Biochemist: How does a nanobody grip a site where acidic side chains and lysines surround a small hydrophobic patch? The target is a PRC-barrel domain-containing protein from Methanobrevibacter.

Target sequence: MDMNDFLDMEVIDKEGQSIGKVDTVEFNEETGTINKIVIKLDKGIFSRAKETITFDQIKNIKDVVLLNIIVDMDK

Starting nanobody: DVQLVESGGGLVQAGGSLRLSCAASGFTFSKYNMYWGRQAPGKGREWVSFISKRGSVTAYASSVKGRFTISRDNAKNTLYLQMNNLKPEDTALYYCAKRDDSRDNPGVYSWGQGTQVTVSS

Predicted structure:
């Protein structure tokens, strides 16, 4: 999969909660790897809330990013 | 016009089973991830289950995992929820949903009207 496929991909937490979409990634220039994924959260039309996810918090990436954690959307 | 029409709800005794259906029209069903949600009286809405557009990823709320199974038939534009070993706390209005957001309206969902599930003890 390329970056165009990954950006804007839906993100689902461990319990099937819709979290939001992939907004951007944090790239490590020294190793050429992605360190973290930044998620734009589904918190309403006026929200700019974001969440940072590390790769160990991801169960798999297929049609969506499926997390192995539960994200508290009520904060 | 997006239309989501749920069916299959009803009254069932605890331990029983129901199969919910969601008939979809007005959009290309196979291009969208789908959700089941529910709302019990006096409570907020909660997500119940998720299935990706190709069916390759599923997820469940911990309260229903192992008892509920989400599936889809993209050829029939239909989403399903098989509910086994039902409990009184599963009593709720059940509805299917899809993302219907845009750059100007992020985080918006289209919802069906719902189908009532009532589980008696």
């Amino acid at each position: 999969m390329d970056m165009n496929d990954f950006l804007d991909m839906e993100v689902i937490d461990k319990e099937g909660q819709s979290i939001g979409k992939v907004d951007t990634v944090e790239f490590n220039e020294e190793t050429g790897t992605i360190n973290k994924i930044v998620i734009k959260l589904d918190k309403g039309i006026f929200s700019r809330a974001k969440e940072t996810i590390t790769f160990d918090q991801i169960k798999n990436i297929k049609d969506v990013v499926l997390l192995n954690i539960i994200v508290d959307m009520d904060k | 016009d997006v239309q989501l029409v749920e069916s299959g709800g009803g009254l069932v005794q605890a331990g029983g089973s129901l199969r919910l259906s969601c008939a979809a029209s007005g959009f290309t069903f196979s291009k969208y991830n789908m959700y089941w949600g529910r709302q019990a009286p006096g409570k907020g809405r909660e997500w119940v289950s998720f299935i990706s557009k190709r069916g390759s990823v599923t997820a469940y709320a911990s309260s229903v995992k192992g008892r509920f199974t989400i599936s889809r038939d993209n050829a029939k534009n239909t989403l399903y929820l098989q509910m086994n070993n039902l409990k009184p706390e599963d009593t709720a209005l059940y509805y299917c949903a899809k993302r219907d957001d845009s750059r100007d309206n992020p985080g918006v969902y289209s919802w069906g009207q719902g189908t009532q599930v009532t589980v008696s003890s």

Structural biologist: It has to cover the patch while replacing the water around those charges with polar partners. With each chain numbered sequentially, binder Phe50 covers target Ile12 and Val64, the CDR2 loop surrounds target Asp63, and binder Arg99 pairs with target Glu10 and Asp42. Every structure and binding outcome here is computed rather than measured.

Biochemist: The first trial is Ala59His in CDR2, where alanine grazes target residues Ile12 through Gly16, and Leu66. Improvement or regression?

Structural biologist: A predicted regression, with no reliable pose. The ring may crowd that target loop. The starting design remains the current lead.

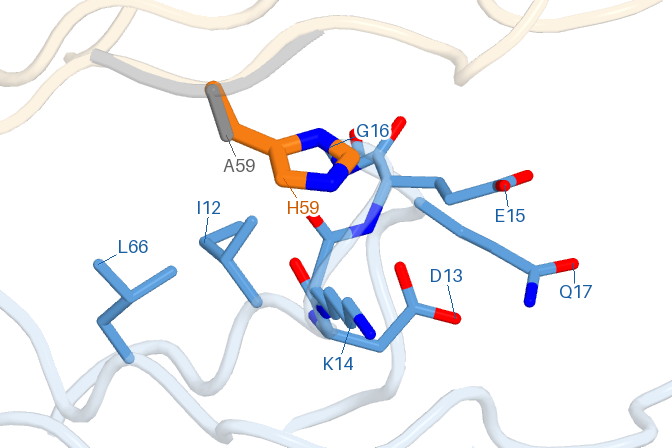
Ala59His laid onto the earlier pose near target Ile12 through Gln17, with the old side chain gray, the new one orange and target residues blue. Here and below, any dashes link polar atoms that lie close in one sampled model; some don't hold up in repeat predictions, and the text doesn't count them.

Biochemist: Asn105 in CDR3 brushes target Ile45. Does Asn105Arg make the binder stickier?

Structural biologist: Yes, stickier in the prediction, so the current lead now carries it. Arg105 makes no lasting contact, although framework Trp47 gains one with target Ser18. The contacts don't clearly explain the gain.

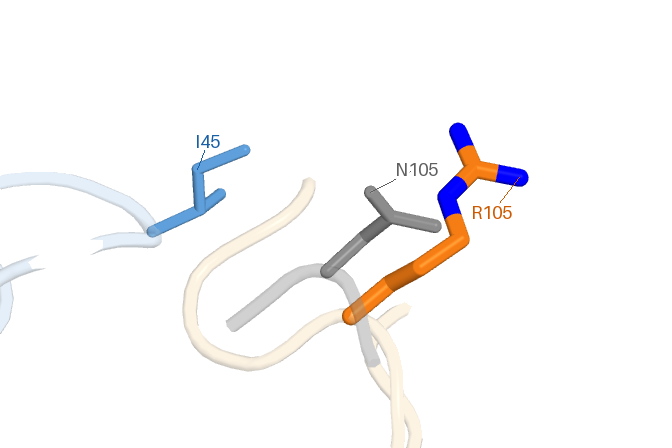
Asn105Arg with target Ile45.

Biochemist: Say whether Ser52Arg, Lys53Tyr and Arg54Leu together raise binding. All three original CDR2 residues touch target Asp63, with hydrogen bonds from Ser52 and Arg54's backbone, plus Arg54's salt bridge.

Structural biologist: They don't; predicted binding falls sharply, and no convincing pose emerges. The bulky replacements may disrupt the loop's fit around the carboxylate.

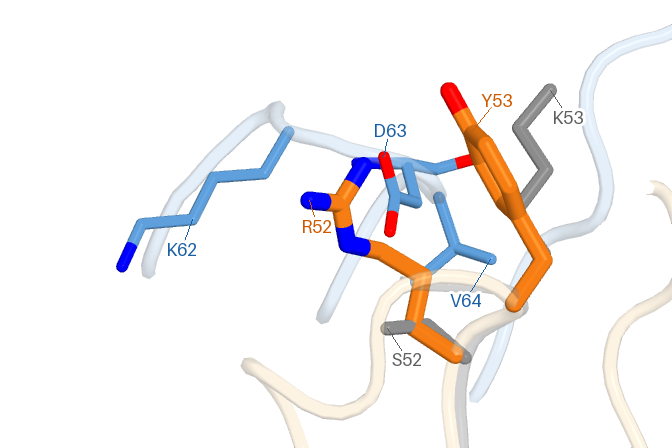
Ser52Arg and Lys53Tyr laid onto the earlier pose near target Lys62, Asp63 and Val64.

Biochemist: What is expected from Asn33Tyr, Gly55Asp and Gly107Gln? Asn33 in CDR1 hydrogen-bonds to target Glu10, while the glycines skim target Asp63 and Asp42, respectively.

Structural biologist: Binding is likely much impaired, and the pose is uncertain. Crowding near Glu10 or repulsion from Asp63 could contribute, but the swaps can't be separated.

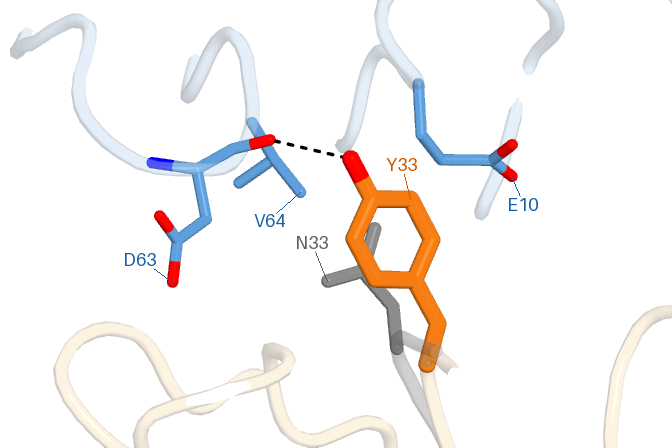
Asn33Tyr with target Glu10, Asp63 and Val64.

Biochemist: Does Arg54Lys, at that salt bridge to target Asp63, make the binder less effective?

Structural biologist: No, it is predicted to be about equally effective, and isn't kept. Lysine retains the backbone hydrogen bond and packing without the salt bridge, suggesting that the bridge is dispensable.

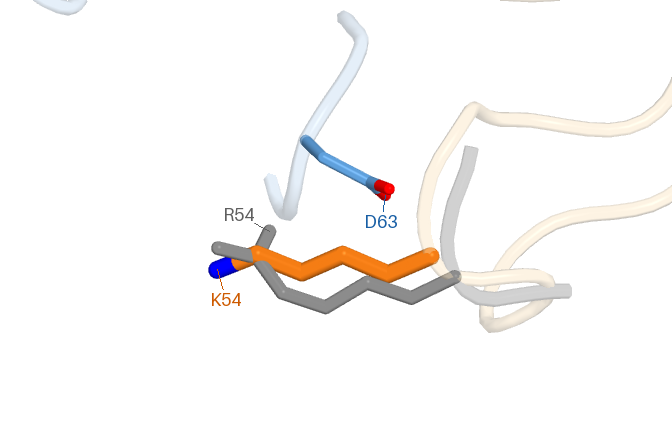
Arg54Lys with target Asp63.

Biochemist: In CDR3, Arg99 bridges target Glu10 and Asp42, and Tyr109 hydrogen-bonds to target Ser18 and Asp42. After Arg99Lys and Tyr109Ile, plus Asn33Asp at the other Glu10 contact in CDR1, how well does it bind?

Structural biologist: Far less well, by prediction, with no dependable pose. Placing an acid beside Glu10 while altering two hydrogen-bond donors plausibly unravels this polar network.

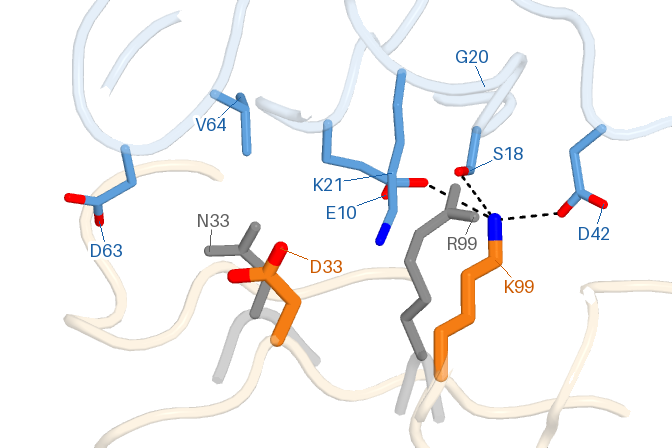
Arg99Lys and Asn33Asp with target Glu10, Ser18 and Asp42.

Biochemist: Ser102 in CDR3 has no steady partner on the target. Is Ser102Thr an improvement or a regression?

Structural biologist: Neither; its computed binding is on par, so the current lead stands. Threonine finds no partner either, which probably makes the extra methyl harmless.

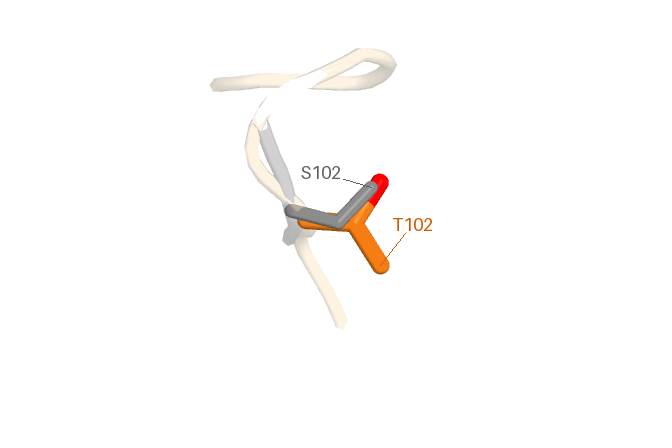
Ser102Thr, with no target residue close enough to draw.

Biochemist: Lys53 rests against target Asp63. Does Lys53Val make the binder stickier?

Structural biologist: No, less sticky in the model. Valine still touches Asp63, but binder Arg54 loses its salt bridge. Since Arg54Lys tolerates that loss, removing positive charge near Asp63 may matter more.

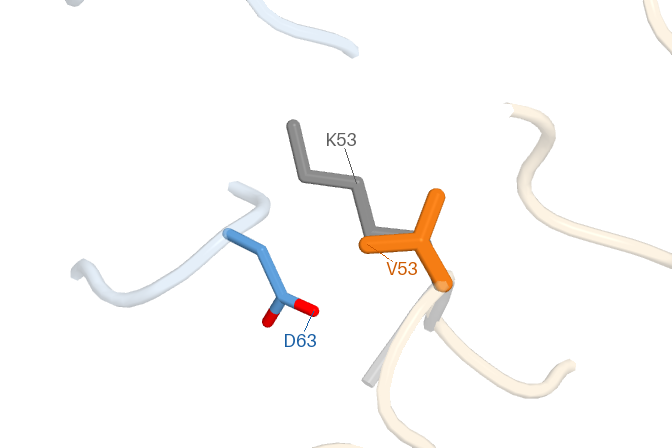
Lys53Val with target Asp63.

Biochemist: Arg103 in CDR3 makes no persistent target contact. Does Arg103Pro raise binding?

Structural biologist: It doesn't; predicted binding is flat, and the swap is left behind. Proline also stays clear of the target, and the loop seems to tolerate its rigidity.

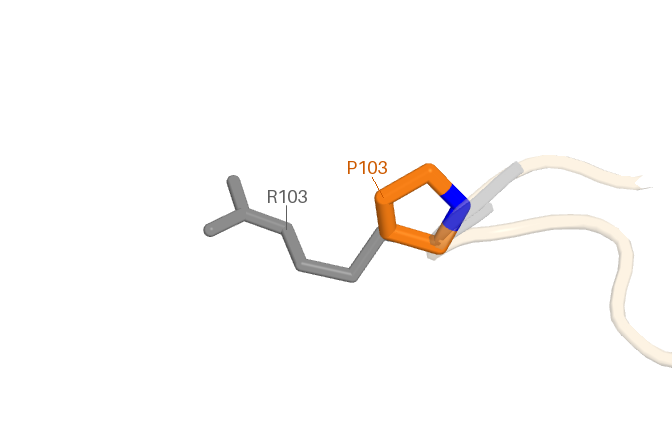
Arg103Pro, with no target residue near enough to show.

Biochemist: Give the expected outcome of Tyr35Asn, Arg99Tyr and Gly107Tyr. Tyr35 in CDR1 hydrogen-bonds to target Glu10 and Ser18 and leans on Ile12; Arg99 holds its two acids, and Gly107 skims target Asp42.

Structural biologist: Likely severely impaired relative to the current lead, without a credible pose. Losing arginine's charge and tyrosine's reach together could strip Glu10 of partners.

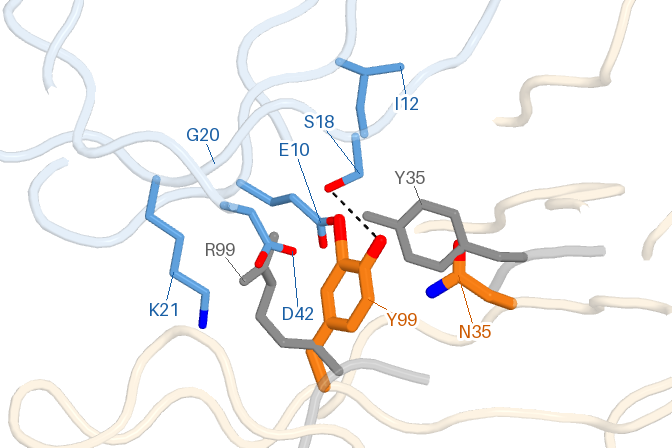
Arg99Tyr and Tyr35Asn with target Glu10, Ile12, Ser18 and Asp42.

Biochemist: Does Ala59Asn, where alanine grazes target Ile12 through Gly16, render the binder less effective?

Structural biologist: Yes, far less effective in the prediction, with no settled pose. As with histidine, space seems too tight for a larger polar group, though size alone can't explain why asparagine fares worse.

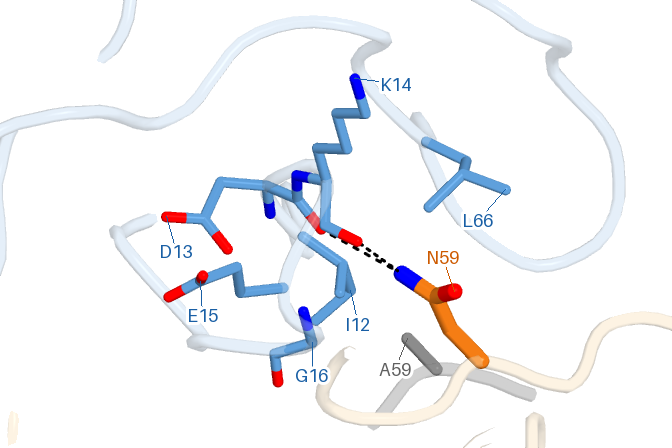
Ala59Asn with target Ile12 through Gly16, and Leu66.

Biochemist: How well does it bind after Phe50Met, Arg54Gln and Gly107Val? Phe50 in CDR2 covers target Ile12 and Val64, Arg54 pairs with target Asp63, and Gly107 borders target Asp42.

Structural biologist: Probably less well, the model suggests. Met50 touches target Ile12 and Gly16 but leaves Val64, Gln54 keeps the backbone bond without the salt bridge, and Val107 meets Asp42. Binder Arg99 also loses its bond to target Ser18. Poorer coverage of the patch is one possible cause.

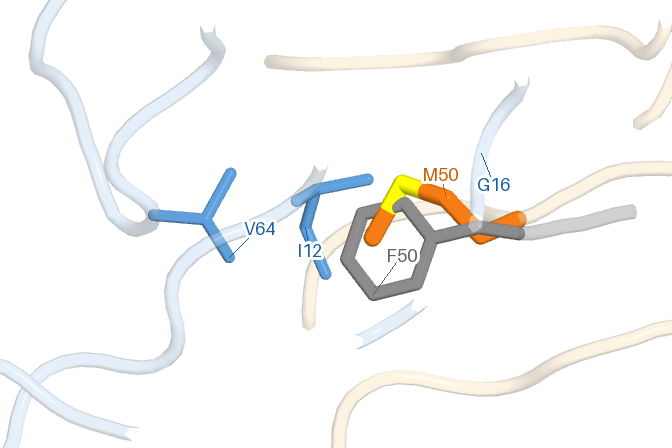
Phe50Met with target Ile12, Gly16 and Val64.

Biochemist: Lys53Asp reverses the charge lying against target Asp63. Improvement or regression?

Structural biologist: A predicted regression. Asp53 puts like charges together, binder Arg54 loses its backbone bond to Asp63, and binder Val57 leaves target Leu66. Together with the valine result, this suggests lysine's charge is useful.

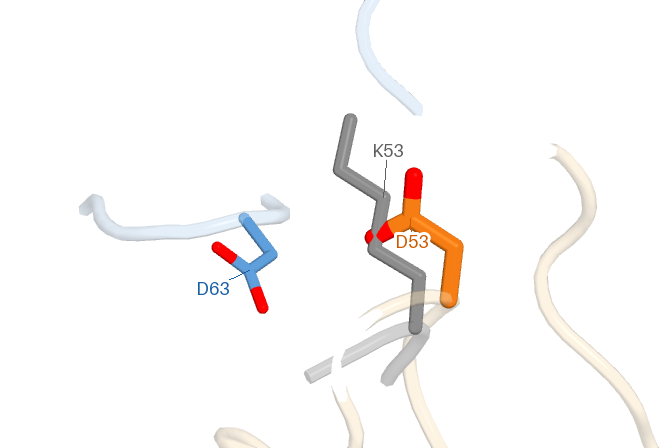
Lys53Asp with target Asp63.

Biochemist: Does Arg99Ser alone make it stickier? Besides bridging target Glu10 and Asp42, the arginine bonds to target Ser18 and lies against Lys21.

Structural biologist: No, it is predicted to be much less sticky, with no trustworthy pose. This isolates Arg99, whose long, charged side chain probably ties together partners that serine cannot reach.

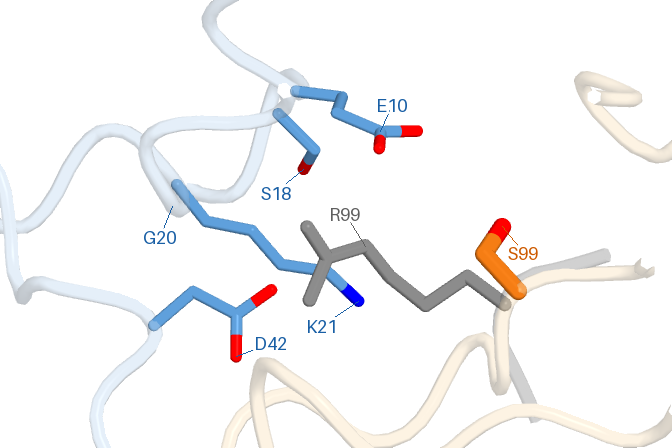
Arg99Ser with target Glu10, Ser18, Lys21 and Asp42.

Biochemist: Say whether Tyr35Phe, Phe50Met and Tyr109Pro raise binding. Between them, the tyrosines hydrogen-bond to target Glu10, Ser18 and Asp42, while Phe50 covers the hydrophobic patch.

Structural biologist: They don't; they lower modelled binding. Phe35 keeps its packing but cannot form those bonds, Met50 touches target Ile12 and Val64, and Pro109 has no steady contact. The missing hydroxyls are plausible causes, though methionine may contribute.

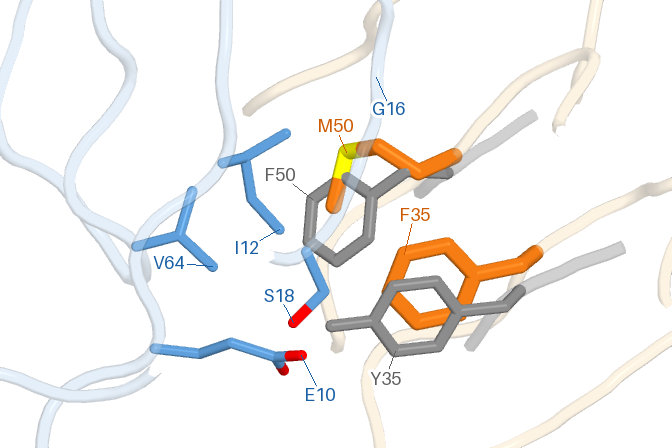
Tyr35Phe and Phe50Met with target Glu10, Ile12, Ser18 and Val64.

Biochemist: What is the forecast for Ser56Glu, Asp101Leu and Gly107Ala? Ser56 in CDR2 hydrogen-bonds to target Asp63, Asp101 in CDR3 pairs with target Lys21, and Gly107 brushes target Asp42.

Structural biologist: Binding is expected to be greatly impaired, and the pose is unresolved. An added acid near Asp63 and a missing one near Lys21 could both spoil the charge matching.

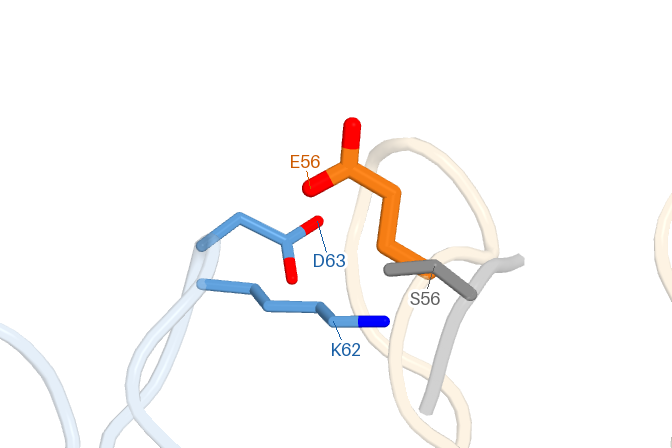
Ser56Glu with target Lys62 and Asp63.

Biochemist: Val57 in CDR2 nestles among target Lys62, Val64 and Leu66. Does Val57Trp make the binder less effective?

Structural biologist: Yes, far less effective by prediction, with no reliable placement. Tryptophan is hydrophobic too, but probably too large for the space valine fills.

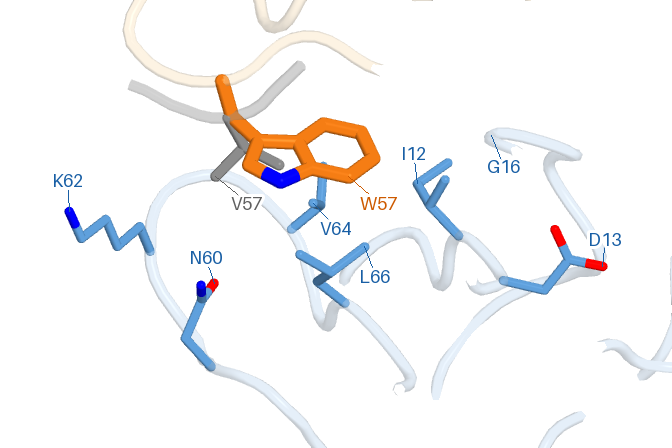
Val57Trp with target Ile12, Lys62, Val64 and Leu66.

Biochemist: Pro106 in CDR3 lightly touches target Lys40 and Ile45. After Pro106Arg, how well does it bind?

Structural biologist: Less well than before, the prediction says. Yet arginine lies along target Lys40 and Arg48 and hydrogen-bonds to the target backbone at Leu41, Ile45, Ser47 and Ala49. Binder Trp47 and Ser52 lose some packing. Proline's stiffness may help the loop, but the contacts don't settle it.

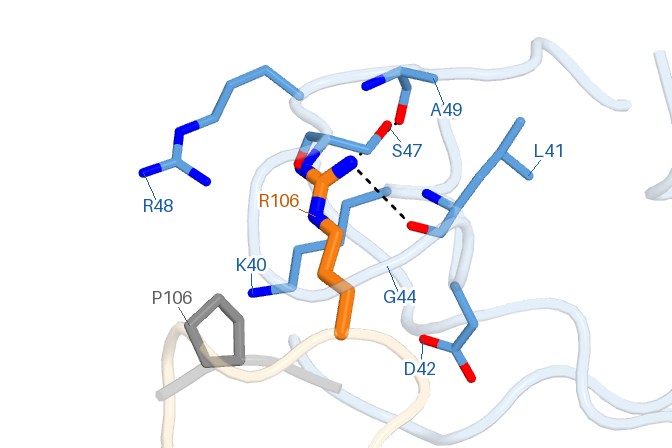
Pro106Arg with target Lys40, Leu41, Ser47, Arg48 and Ala49.

Biochemist: Are Arg54Lys, Ser102Thr and Tyr109His together an improvement or a regression? Arg54 pairs with target Asp63, Ser102 has no partner, and Tyr109 bonds to target Ser18 and Asp42.

Structural biologist: A large predicted improvement, and all three enter the current lead. Lys54 keeps only its backbone bond, Thr102 stays free, and His109 bonds to Ser18 alone. The first two swaps are neutral individually, which points toward histidine, but it is never tried alone and the combination may matter. The contacts don't explain the gain.

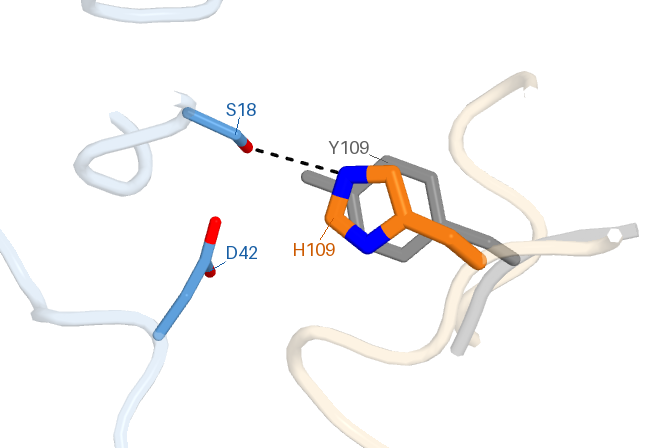
Tyr109His with target Ser18 and Asp42.

Biochemist: Which design is best overall?

Structural biologist: That one, carrying Arg54Lys, Ser102Thr, Asn105Arg and Tyr109His. Its predicted binding is far better than the starting design's, with moderate confidence in the interface.

Final sequence: DVQLVESGGGLVQAGGSLRLSCAASGFTFSKYNMYWGRQAPGKGREWVSFISKKGSVTAYASSVKGRFTISRDNAKNTLYLQMNNLKPEDTALYYCAKRDDTRDRPGVHSWGQGTQVTVSS

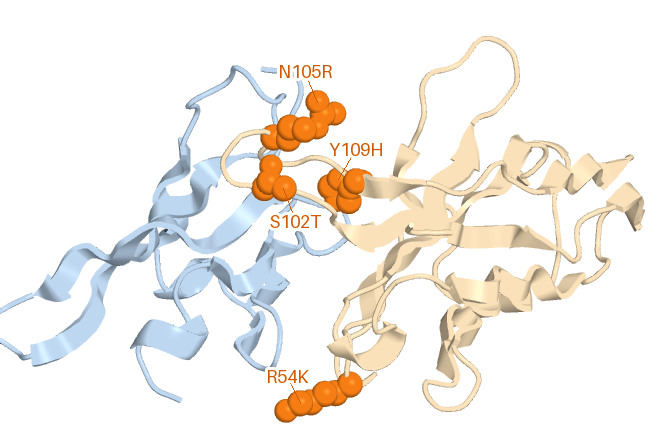
The whole final complex, with the target pale blue, the binder pale orange and side chains that differ from the start as orange spheres.

Biochemist: So what does this target want from a binder?

Structural biologist: The predictions favor a polar network around target Glu10, Ser18 and Asp42, built on binder Arg99 with hydrogen bonds from Asn33, Tyr35 and His109. Binder Asp101 supplies an acid for target Lys21. Of these, only Arg99 is tested alone. Around target Asp63, they favor the binder's small donors Ser52 and Ser56, the backbone at 54 and lysine at 53.

For the hydrophobic patch, they favor aromatic Phe50 and compact Val57, with small Ala59 nearby. In CDR3, they prefer arginine at 105 and proline at 106, while 102 and 103 tolerate the swaps tried. They disfavor bulk at 57 or 59, acids beside the target's acids, and losing Arg99. Extra contacts alone are no assurance of better predicted binding.